A phenylalanine set among charged side chains on a helix was the most distinctive residue of this site. The target was the putative HTH-type transcriptional regulator MT1864 from Comamonadaceae, or possibly one domain of it, and the binder was a nanobody. All structures and binding effects described here were predicted by computation, and none was measured in a laboratory.

Target sequence: MTSKASQTPNRSAARTAAKRPRALPPQLREPAYERGGLRNALVEEGRRMFEENGASELSLRALARRLGVSEAAPSRHFKGKEELLAAIAVSGFKQLAEQRKEIFARHLPALPKAREMMLSYVRYAQMHAGLFDLMTGPRLLQEFVRGDVEATSNISYSYFSDSVFELALESGWDKEQLHYLSHAAWSMEHGVAALILGGRIPRTDSNLDTQRMIEFSIDLFLAAVVAGPENFKRGQM

Starting nanobody: QVQLVESGGGLVQAGGSLRLSCAASGFTDPIHYMAWYRQAPGKEREWVAAIFGVSGSTKYADSVKGRFTISRDNAKNTVYLQMNSLKPEDTAVYYCYVDSRDDYWGQGTQVTVSA

Here is the predicted structure of the unmutated complex.
């Protein structure tokens, strides 16, 4: 039951004879929603709605309508919109962590691995602009500093920082500098991503190719990491 | 209370093997990576090998590649350094290191490789 939707959505179903008026086709049933499957369906559909329309049009009631379930059903899983947005952000950080895990599975040398980690961050932002803004923006900070959002974002970040640490150790950097280097790498890739999404770079009067600009910025940063700490130390006291 | 307990050092003839262990306990903050460092007499402490917390990836200093293997038993929260084909220049005090909220160092274990 149901669901092409056409067509239709759900549910139906059926068991109380009077409660299945404009039922969804069977491909959903309810079966997809039993025993906690509904929570995952709510998050996935909420993510699609968020990418289509942004946070202002996202609501538990709208999700219930799209999934063909009662208006009360989402309330069993989410107290309100902010809990749903947090779950959507968790879904995004899990997706990013999986992409990063796949990069490690290629067994690349340290430099190409770090390069792919940084390129994939910018590519993720370009492919999922609305979700990226939610994940990295301030909306979730006051509710979720120590919740599931923080835990999943830390896992995703740790794959990234591992790749920077590997390259930095290989390039002769001291252990005291590794966390500074990973934060610098993150700041640079985020700045590139955020400015591209805001339409700020490349500037229209520069006639630069966007992809080549992204690669240049990342390669410039990584060249400094590979060069090692010697010239960097000369500039510090 | 954070504790790092190292074991496995000793005297061995050149060409021999040793396995160092470092049991870590009491950590409440995330561990970013665990590593082995060594310090020979009159020299600065140098990095030997690392194993990274989330990826499980390992990296080695050039001087030990192919001879040393770092590994981790997450159930025991213990990191190991298998040292094969030992050379007199491997003689040093070996320190376990854990990167977390702070730097955590073991007390060190002596490895001596005789000709």
């Amino acid at each position: 039951m149901t669901s092409k939707a056409s067509q239709t959505p759900n549910r139906s179903a059926a068991r109380t004879a009077a409660k299945r008026p404009r039922a969804l086709p069977p491909q959903l049933r309810e079966p997809a929603y039993e025993r906690g499957g509904l929570r995952n369906a709510l998050v996935e559909e909420g993510r699609r709605m968020f990418e289509e329309n942004g946070a202002s049009e996202l609501s538990l009631r709208a999700l219930a309508r799209r999934l063909g379930v009662s208006e009360a059903a989402p309330s069993r899983h989410f107290k309100g919109k902010e809990e749903l947005l947090a779950a959507i952000a968790v879904s995004g950080f899990k997706q990013l962590a999986e992409q990063r895990k796949e990069i490690f599975a290629r067994h690349l040398p340290a430099l190409p691995k770090a390069r792919e980690m940084m390129l994939s961050y910018v590519r993720y932002a370009q492919m999922h602009a609305g979700l990226f803004d939610l994940m990295t923006g301030p909306r979730l900070l006051q509710e979720f500093v120590r919740g599931d959002v923080e835990a999943t974002s830390n896992i995703s970040y740790s794959y990234f920082s591992d790749s920077v640490f590997e390259l930095a150790l290989e390039s002769g950097w001291d252990k005291e500098q590794l966390h500074y280097l990973s934060h610098a790498a993150w700041s640079m890739e985020h700045g590139v991503a955020a400015l591209i999404l805001g339409g700020r770079i490349p500037r229209t009067d520069s006639n630069l190719d966007t992809q080549r600009m992204i690669e240049f910025s990342i390669d410039l940063f990584l060249a400094a990491v590979v060069a090692g700490p010697e010239n960097f130390k000369r500039g510090q006291m | 209370q954070v504790q790092l307990v190292e074991s496995g050092g000793g005297l061995v003839q050149a060409g021999g093997s040793l396995r160092l262990s470092c049991a870590a306990s009491g950590f409440t903050d995330p561990i970013h990576y665990m590593a082995w460092y060594r310090q020979a007499p009159g020299k600065e402490r140098e990095w030997v090998a690392a194993i990274f917390g989330v990826s499980g990836s390992t990296k080695y200093a050039d001087s030990v590649k192919g001879r040393f293997t770092i590994s981790r038993d997450n159930a025991k929260n213990t990191v190991y350094l298998q040292m094969n084909s030992l050379k007199p220049e491997d003689t040093a005090v070996y320190y376990c290191y854990v990167d977390s909220r702070d730097d955590y160092w073991g007390q060190g274990t002596q490895v001596t490789v005789s000709a």

Residues were numbered sequentially along each chain, without an antibody numbering scheme. Each round edited the parent sequence, meaning the best design up to that point. The starting nanobody could not be placed reliably on the target.

Round 1 tried Asp103Trp in the binder's CDR3, which was predicted to be harmful. Neither version had a dependable pose, so contacts could not explain why the large aromatic ring fared worse than the small acid.

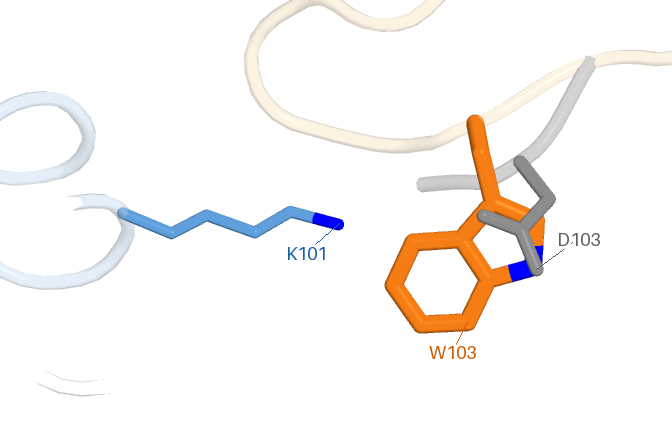
Asp103Trp near target Lys101, with the old binder laid onto the new pose, the old side chain gray, the new one orange and the target blue. The close-ups each come from a single predicted structure, whose polar contacts are dashed; only those that persist from model to model count as bonds in the text.

In round 2, His32Arg in CDR1 was far superior by the score. The nanobody now had a defined pose, in which Arg32 hydrogen-bonded to target Ser161 and lay against target Phe165. Arginine's length probably let it reach a polar partner while resting on the ring. The edit entered the parent sequence.

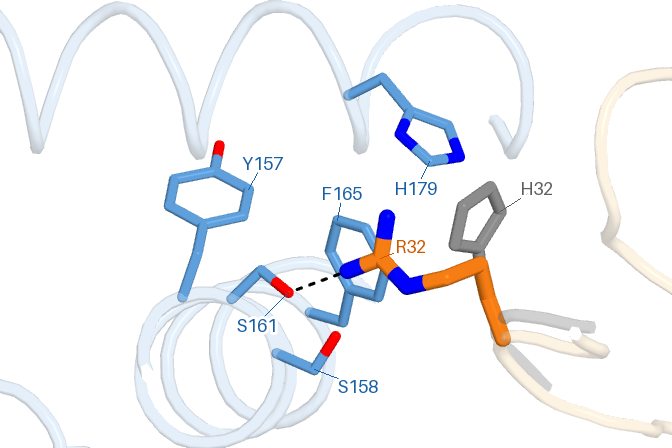
His32Arg with target Tyr157, Ser158, Ser161, Phe165 and His179.

Asp103Ser, in round 3, was inferior by the score. The binder's Asp103 had formed a salt bridge with target Lys175, whereas serine made no lasting contact. A short, neutral hydroxyl was apparently no substitute for the negative charge.

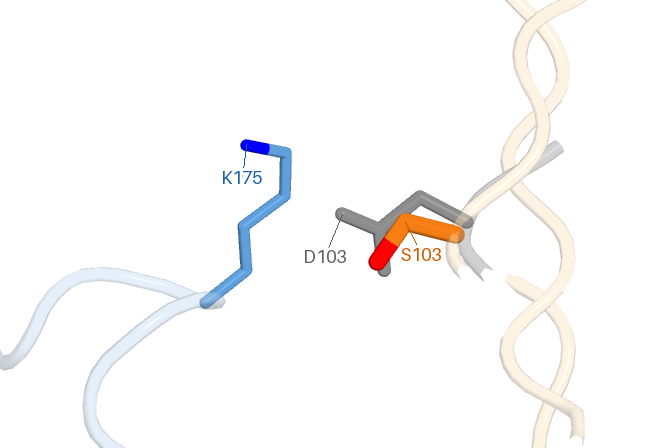
Asp103Ser with target Lys175.

Round 4 brought Tyr33Asp in CDR1, predicted to be harmful. Tyrosine had rested against target Phe165 and Leu178. The variant sat differently, with its aspartate touching target Ile155 and hydrogen-bonding to Ser158. Taking the ring away from a hydrophobic patch may have undermined the earlier pose.

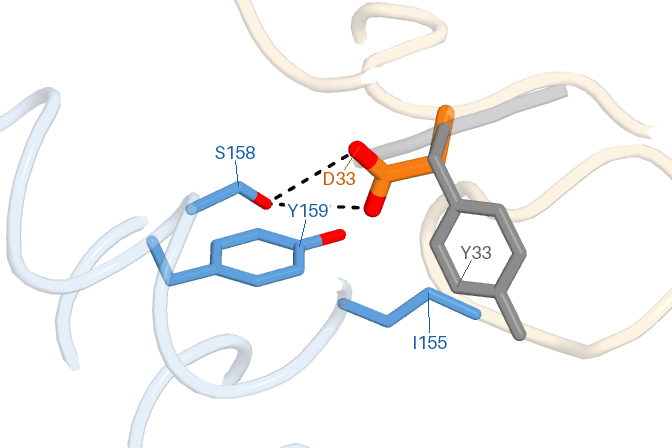
Tyr33Asp with target Ile155, Ser158 and Tyr159, the old binder laid onto the new pose.

Round 5 combined Arg32Glu with Asp99Tyr in CDR3, and the pair was far inferior by the score. No reliable pose remained. One edit reversed the charge beside target Ser161 and Phe165, and the other put a bulky ring where aspartate had hydrogen-bonded to target His179. Their effects could not be separated.

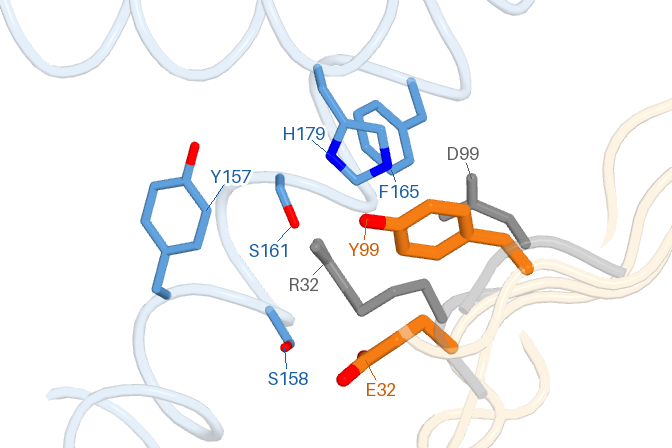
Arg32Glu and Asp99Tyr laid onto the earlier pose, with target Ser161, Phe165 and His179.

Arg32Gly, alone in round 6, was predicted to be very harmful. Glycine had no side chain to offer target Ser161 or Phe165, and the binder's placement became uncertain. Removing the arginine was thus enough to lose the pose, perhaps aided by extra flexibility in the loop.

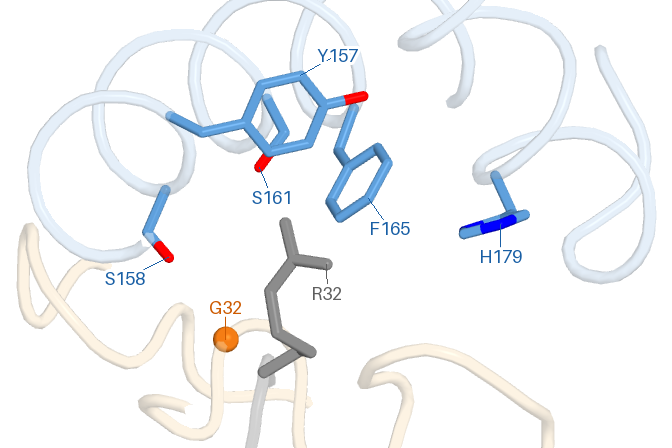
Arg32Gly with target Tyr157, Ser158, Ser161, Phe165 and His179.

Round 7 paired Tyr33Trp with Asp102Pro in CDR3, a combination predicted to be very helpful. Tryptophan kept tyrosine's contacts with target Phe165 and Leu178 and also reached Leu169 and Lys175. Binder position 102 had no persistent contact before or after. Wider coverage of the hydrophobic patch was a plausible cause, but proline may also have stiffened its loop, and neither edit was tested alone. Both were carried forward.

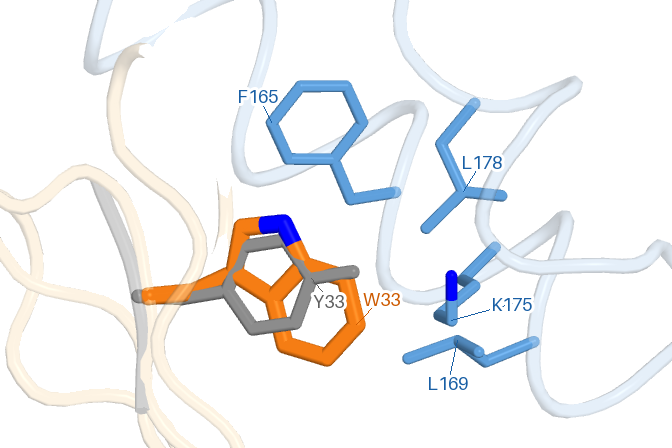
Tyr33Trp with target Phe165, Leu169, Lys175 and Leu178.

In round 8, Phe52Ile in CDR2 was far inferior by the score. The phenylalanine had lain across target Asp162, Phe165, Glu166 and Leu169, on successive turns of a helix, and the variant could not be placed with confidence. Since isoleucine is also hydrophobic, the ring's size and flatness probably mattered.

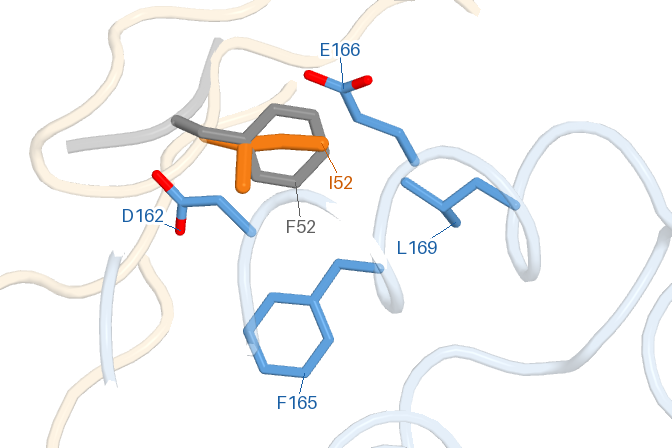
Phe52Ile laid onto the earlier pose, with target Asp162, Phe165, Glu166 and Leu169.

Tyr97Arg in CDR3, the edit of round 9, was predicted to be very harmful. Tyrosine had pressed against target Lys175, and arginine left no dependable pose. An aromatic ring can accommodate a lysine, whereas a second positive charge may have repelled it.

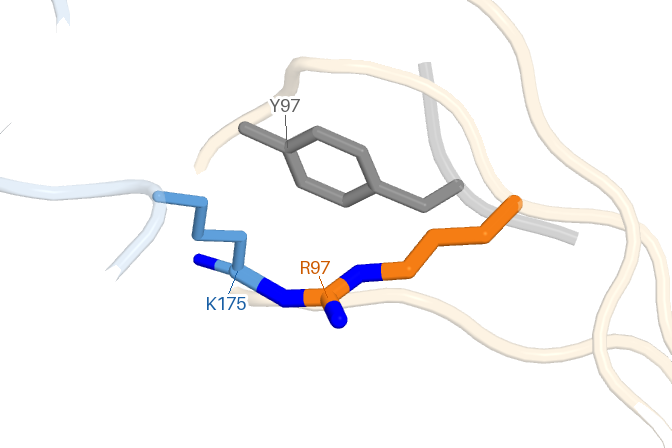
Tyr97Arg with target Lys175.

Round 10 joined Ser55Ala in CDR2 to Asp103Glu, and the result was far inferior by the score. Ser55 had nestled against target Phe104, Tyr159 and Asp162, hydrogen-bonding to the last through both side chain and backbone. Alanine lacked the hydroxyl, while glutamate kept the charge that had paired with target Lys175 but held it farther out. Either change could have explained why the pose became uncertain.

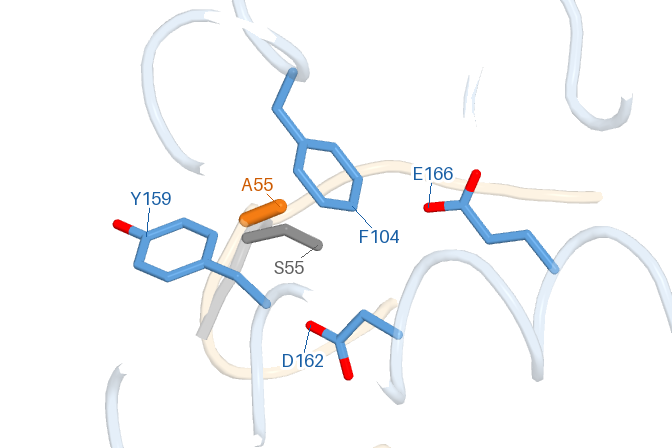
Ser55Ala with target Phe104, Tyr159, Asp162 and Glu166.

In round 11, Phe52Leu and Ser55His together were predicted to be very harmful. The binder no longer had a reliable position. Leucine removed the ring beside target Phe165, and histidine may have crowded the space that serine had occupied near target Asp162, but neither could be singled out.

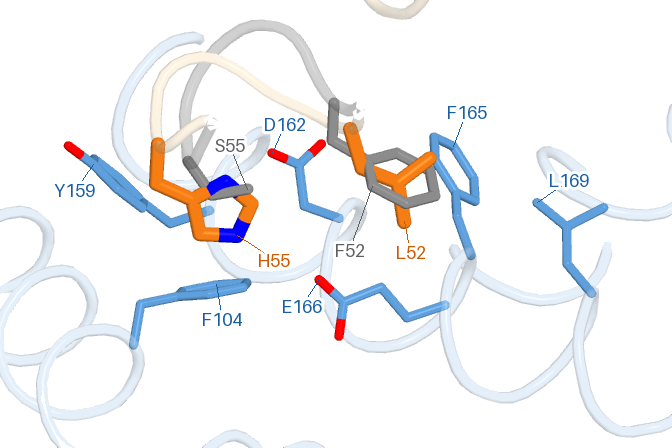
Phe52Leu and Ser55His laid onto the earlier pose, with target Phe104, Tyr159, Asp162 and Phe165.

Phe52Ile with Ser57Asn, both in CDR2, was far inferior by the score in round 12. Ser57 had touched target Phe104 and hydrogen-bonded to Glu166, and the variant had no trustworthy pose. Because Phe52Ile had already done the same alone, little could be learned about asparagine.

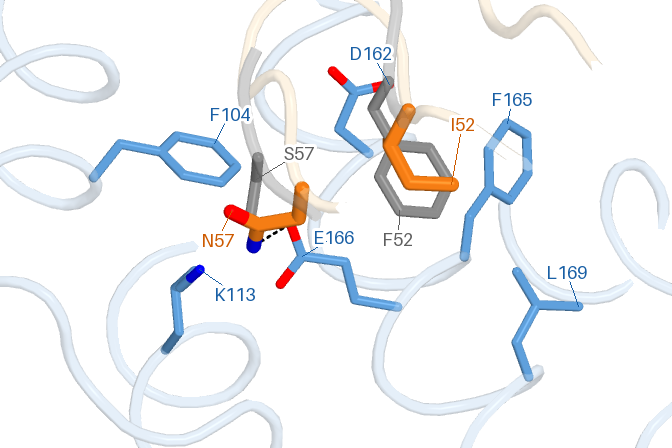
Phe52Ile and Ser57Asn with target Phe104, Lys113, Phe165 and Glu166.

Round 13 tested Arg32Asn, which was predicted to be harmful. In the parent sequence of that stage, Arg32 lay against target Ser158, hydrogen-bonded to Ser161 and formed a salt bridge with Asp162. Asparagine only grazed target Asp162 and His179, suggesting that polarity could not replace arginine's reach and charge.

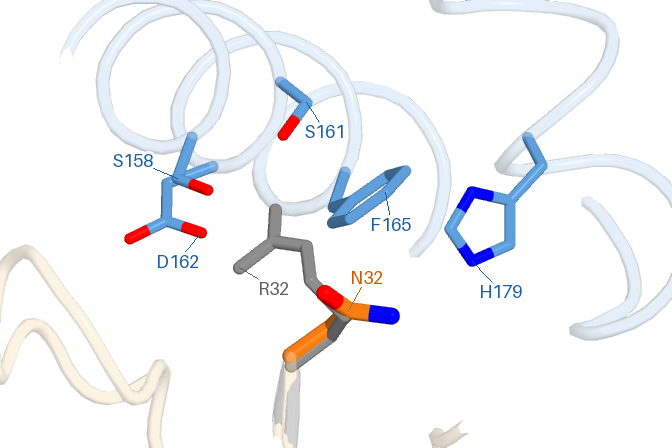
Arg32Asn with target Ser158, Ser161, Asp162, Phe165 and His179.

In round 14, Phe52Ile plus Ser55Ala was far inferior by the score. The binder lost both the ring on the target helix and the hydroxyl bonded to target Asp162, and its placement was unresolved. Phe52Ile could have accounted for this by itself, leaving the cost of Ser55Ala unknown.

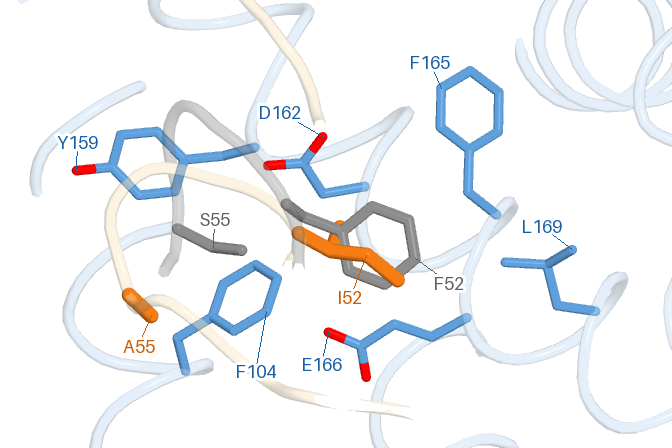
Phe52Ile and Ser55Ala with target Phe104, Tyr159, Asp162 and Phe165.

Gly53Ile in CDR2, tried in round 15, was predicted to be helpful. Glycine had only brushed target Asp162 and isoleucine made no consistent contact, so its contacts did not explain the gain. A branched residue may have restrained the loop in a useful shape. The edit was kept.

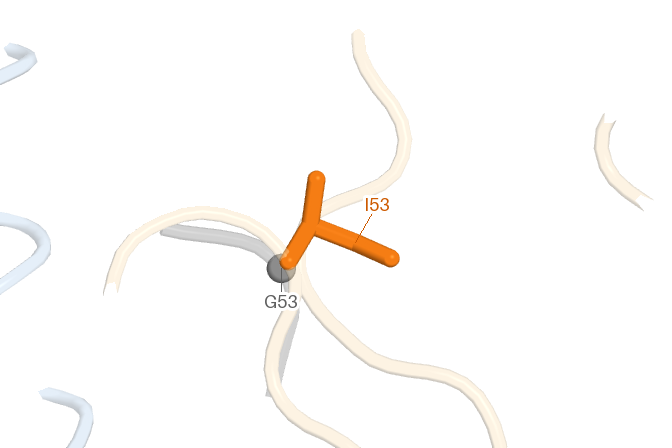
Gly53Ile, with no target residue near enough to be drawn.

Round 16 combined Phe52His and Asp103Tyr, which were predicted to be very harmful. Phe52 had been touching target Asp162, Phe165 and Glu166, and Asp103 had been paired with target Lys175. The variant had no reliable pose, possibly because of the smaller, more polar ring at 52, the missing charge at 103, or both.

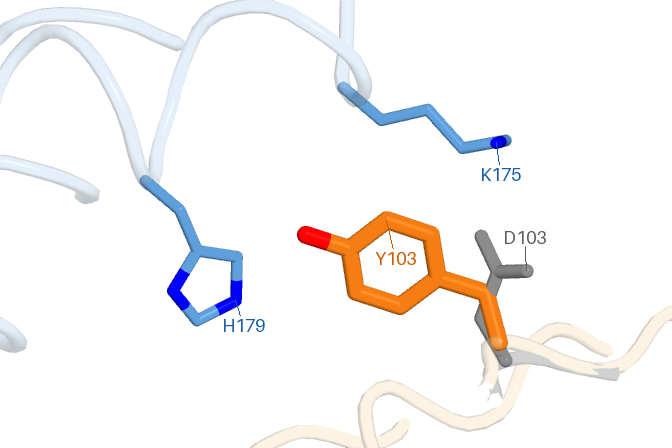
Asp103Tyr laid onto the earlier pose, with target Lys175 and His179.

The best design overall came from round 15 and carried His32Arg, Tyr33Trp, Gly53Ile and Asp102Pro. It was far superior to the start by the score, and its interface was predicted with confidence.

Final nanobody: QVQLVESGGGLVQAGGSLRLSCAASGFTDPIRWMAWYRQAPGKEREWVAAIFIVSGSTKYADSVKGRFTISRDNAKNTVYLQMNSLKPEDTAVYYCYVDSRPDYWGQGTQVTVSA

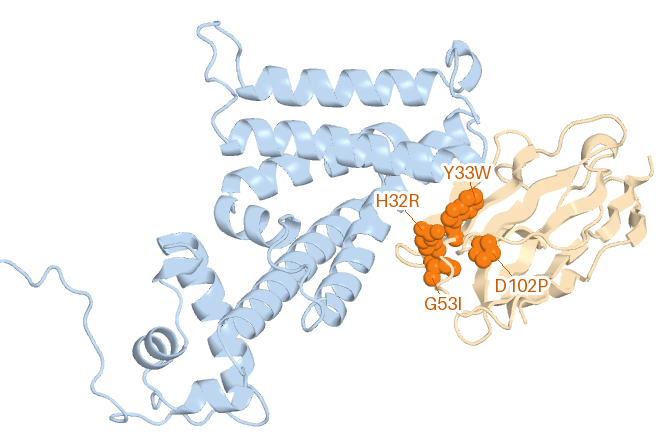
The final complex, with the target pale blue, the binder pale orange and the side chains that differ from the start as orange spheres.

The predictions favored a binder that covered target Phe165 and its neighboring leucines with aromatic rings: tryptophan at binder position 33 and phenylalanine at 52. Around target Lys175, they favored tyrosine at 97 and aspartate at 103. Arginine was the best residue tried at 32, although it was not among the final model's contacts. Ile53 and Pro102 had no steady hold on the target, and only the former was shown to help by itself.

Polar contacts completed the modelled interface, pairing binder Ser55 with target Asp162, Ser57 with Glu166, and Asp99 with His179. These binder residues were only edited alongside others, so the case for small hydrogen-bonding side chains there was less direct. Other contacts went untested: binder Val54 lay on target Ser158 and Tyr159, binder Lys59 formed a salt bridge with target Glu170 despite the nearby target Lys113, and framework Trp47 and Trp105 met target Leu169 and Lys175, respectively.

The predictions disfavored an aliphatic replacement for the binder's Phe52, a small acid at 33, a short side chain at 32, a positive charge at 97 and the loss of the acid at 103.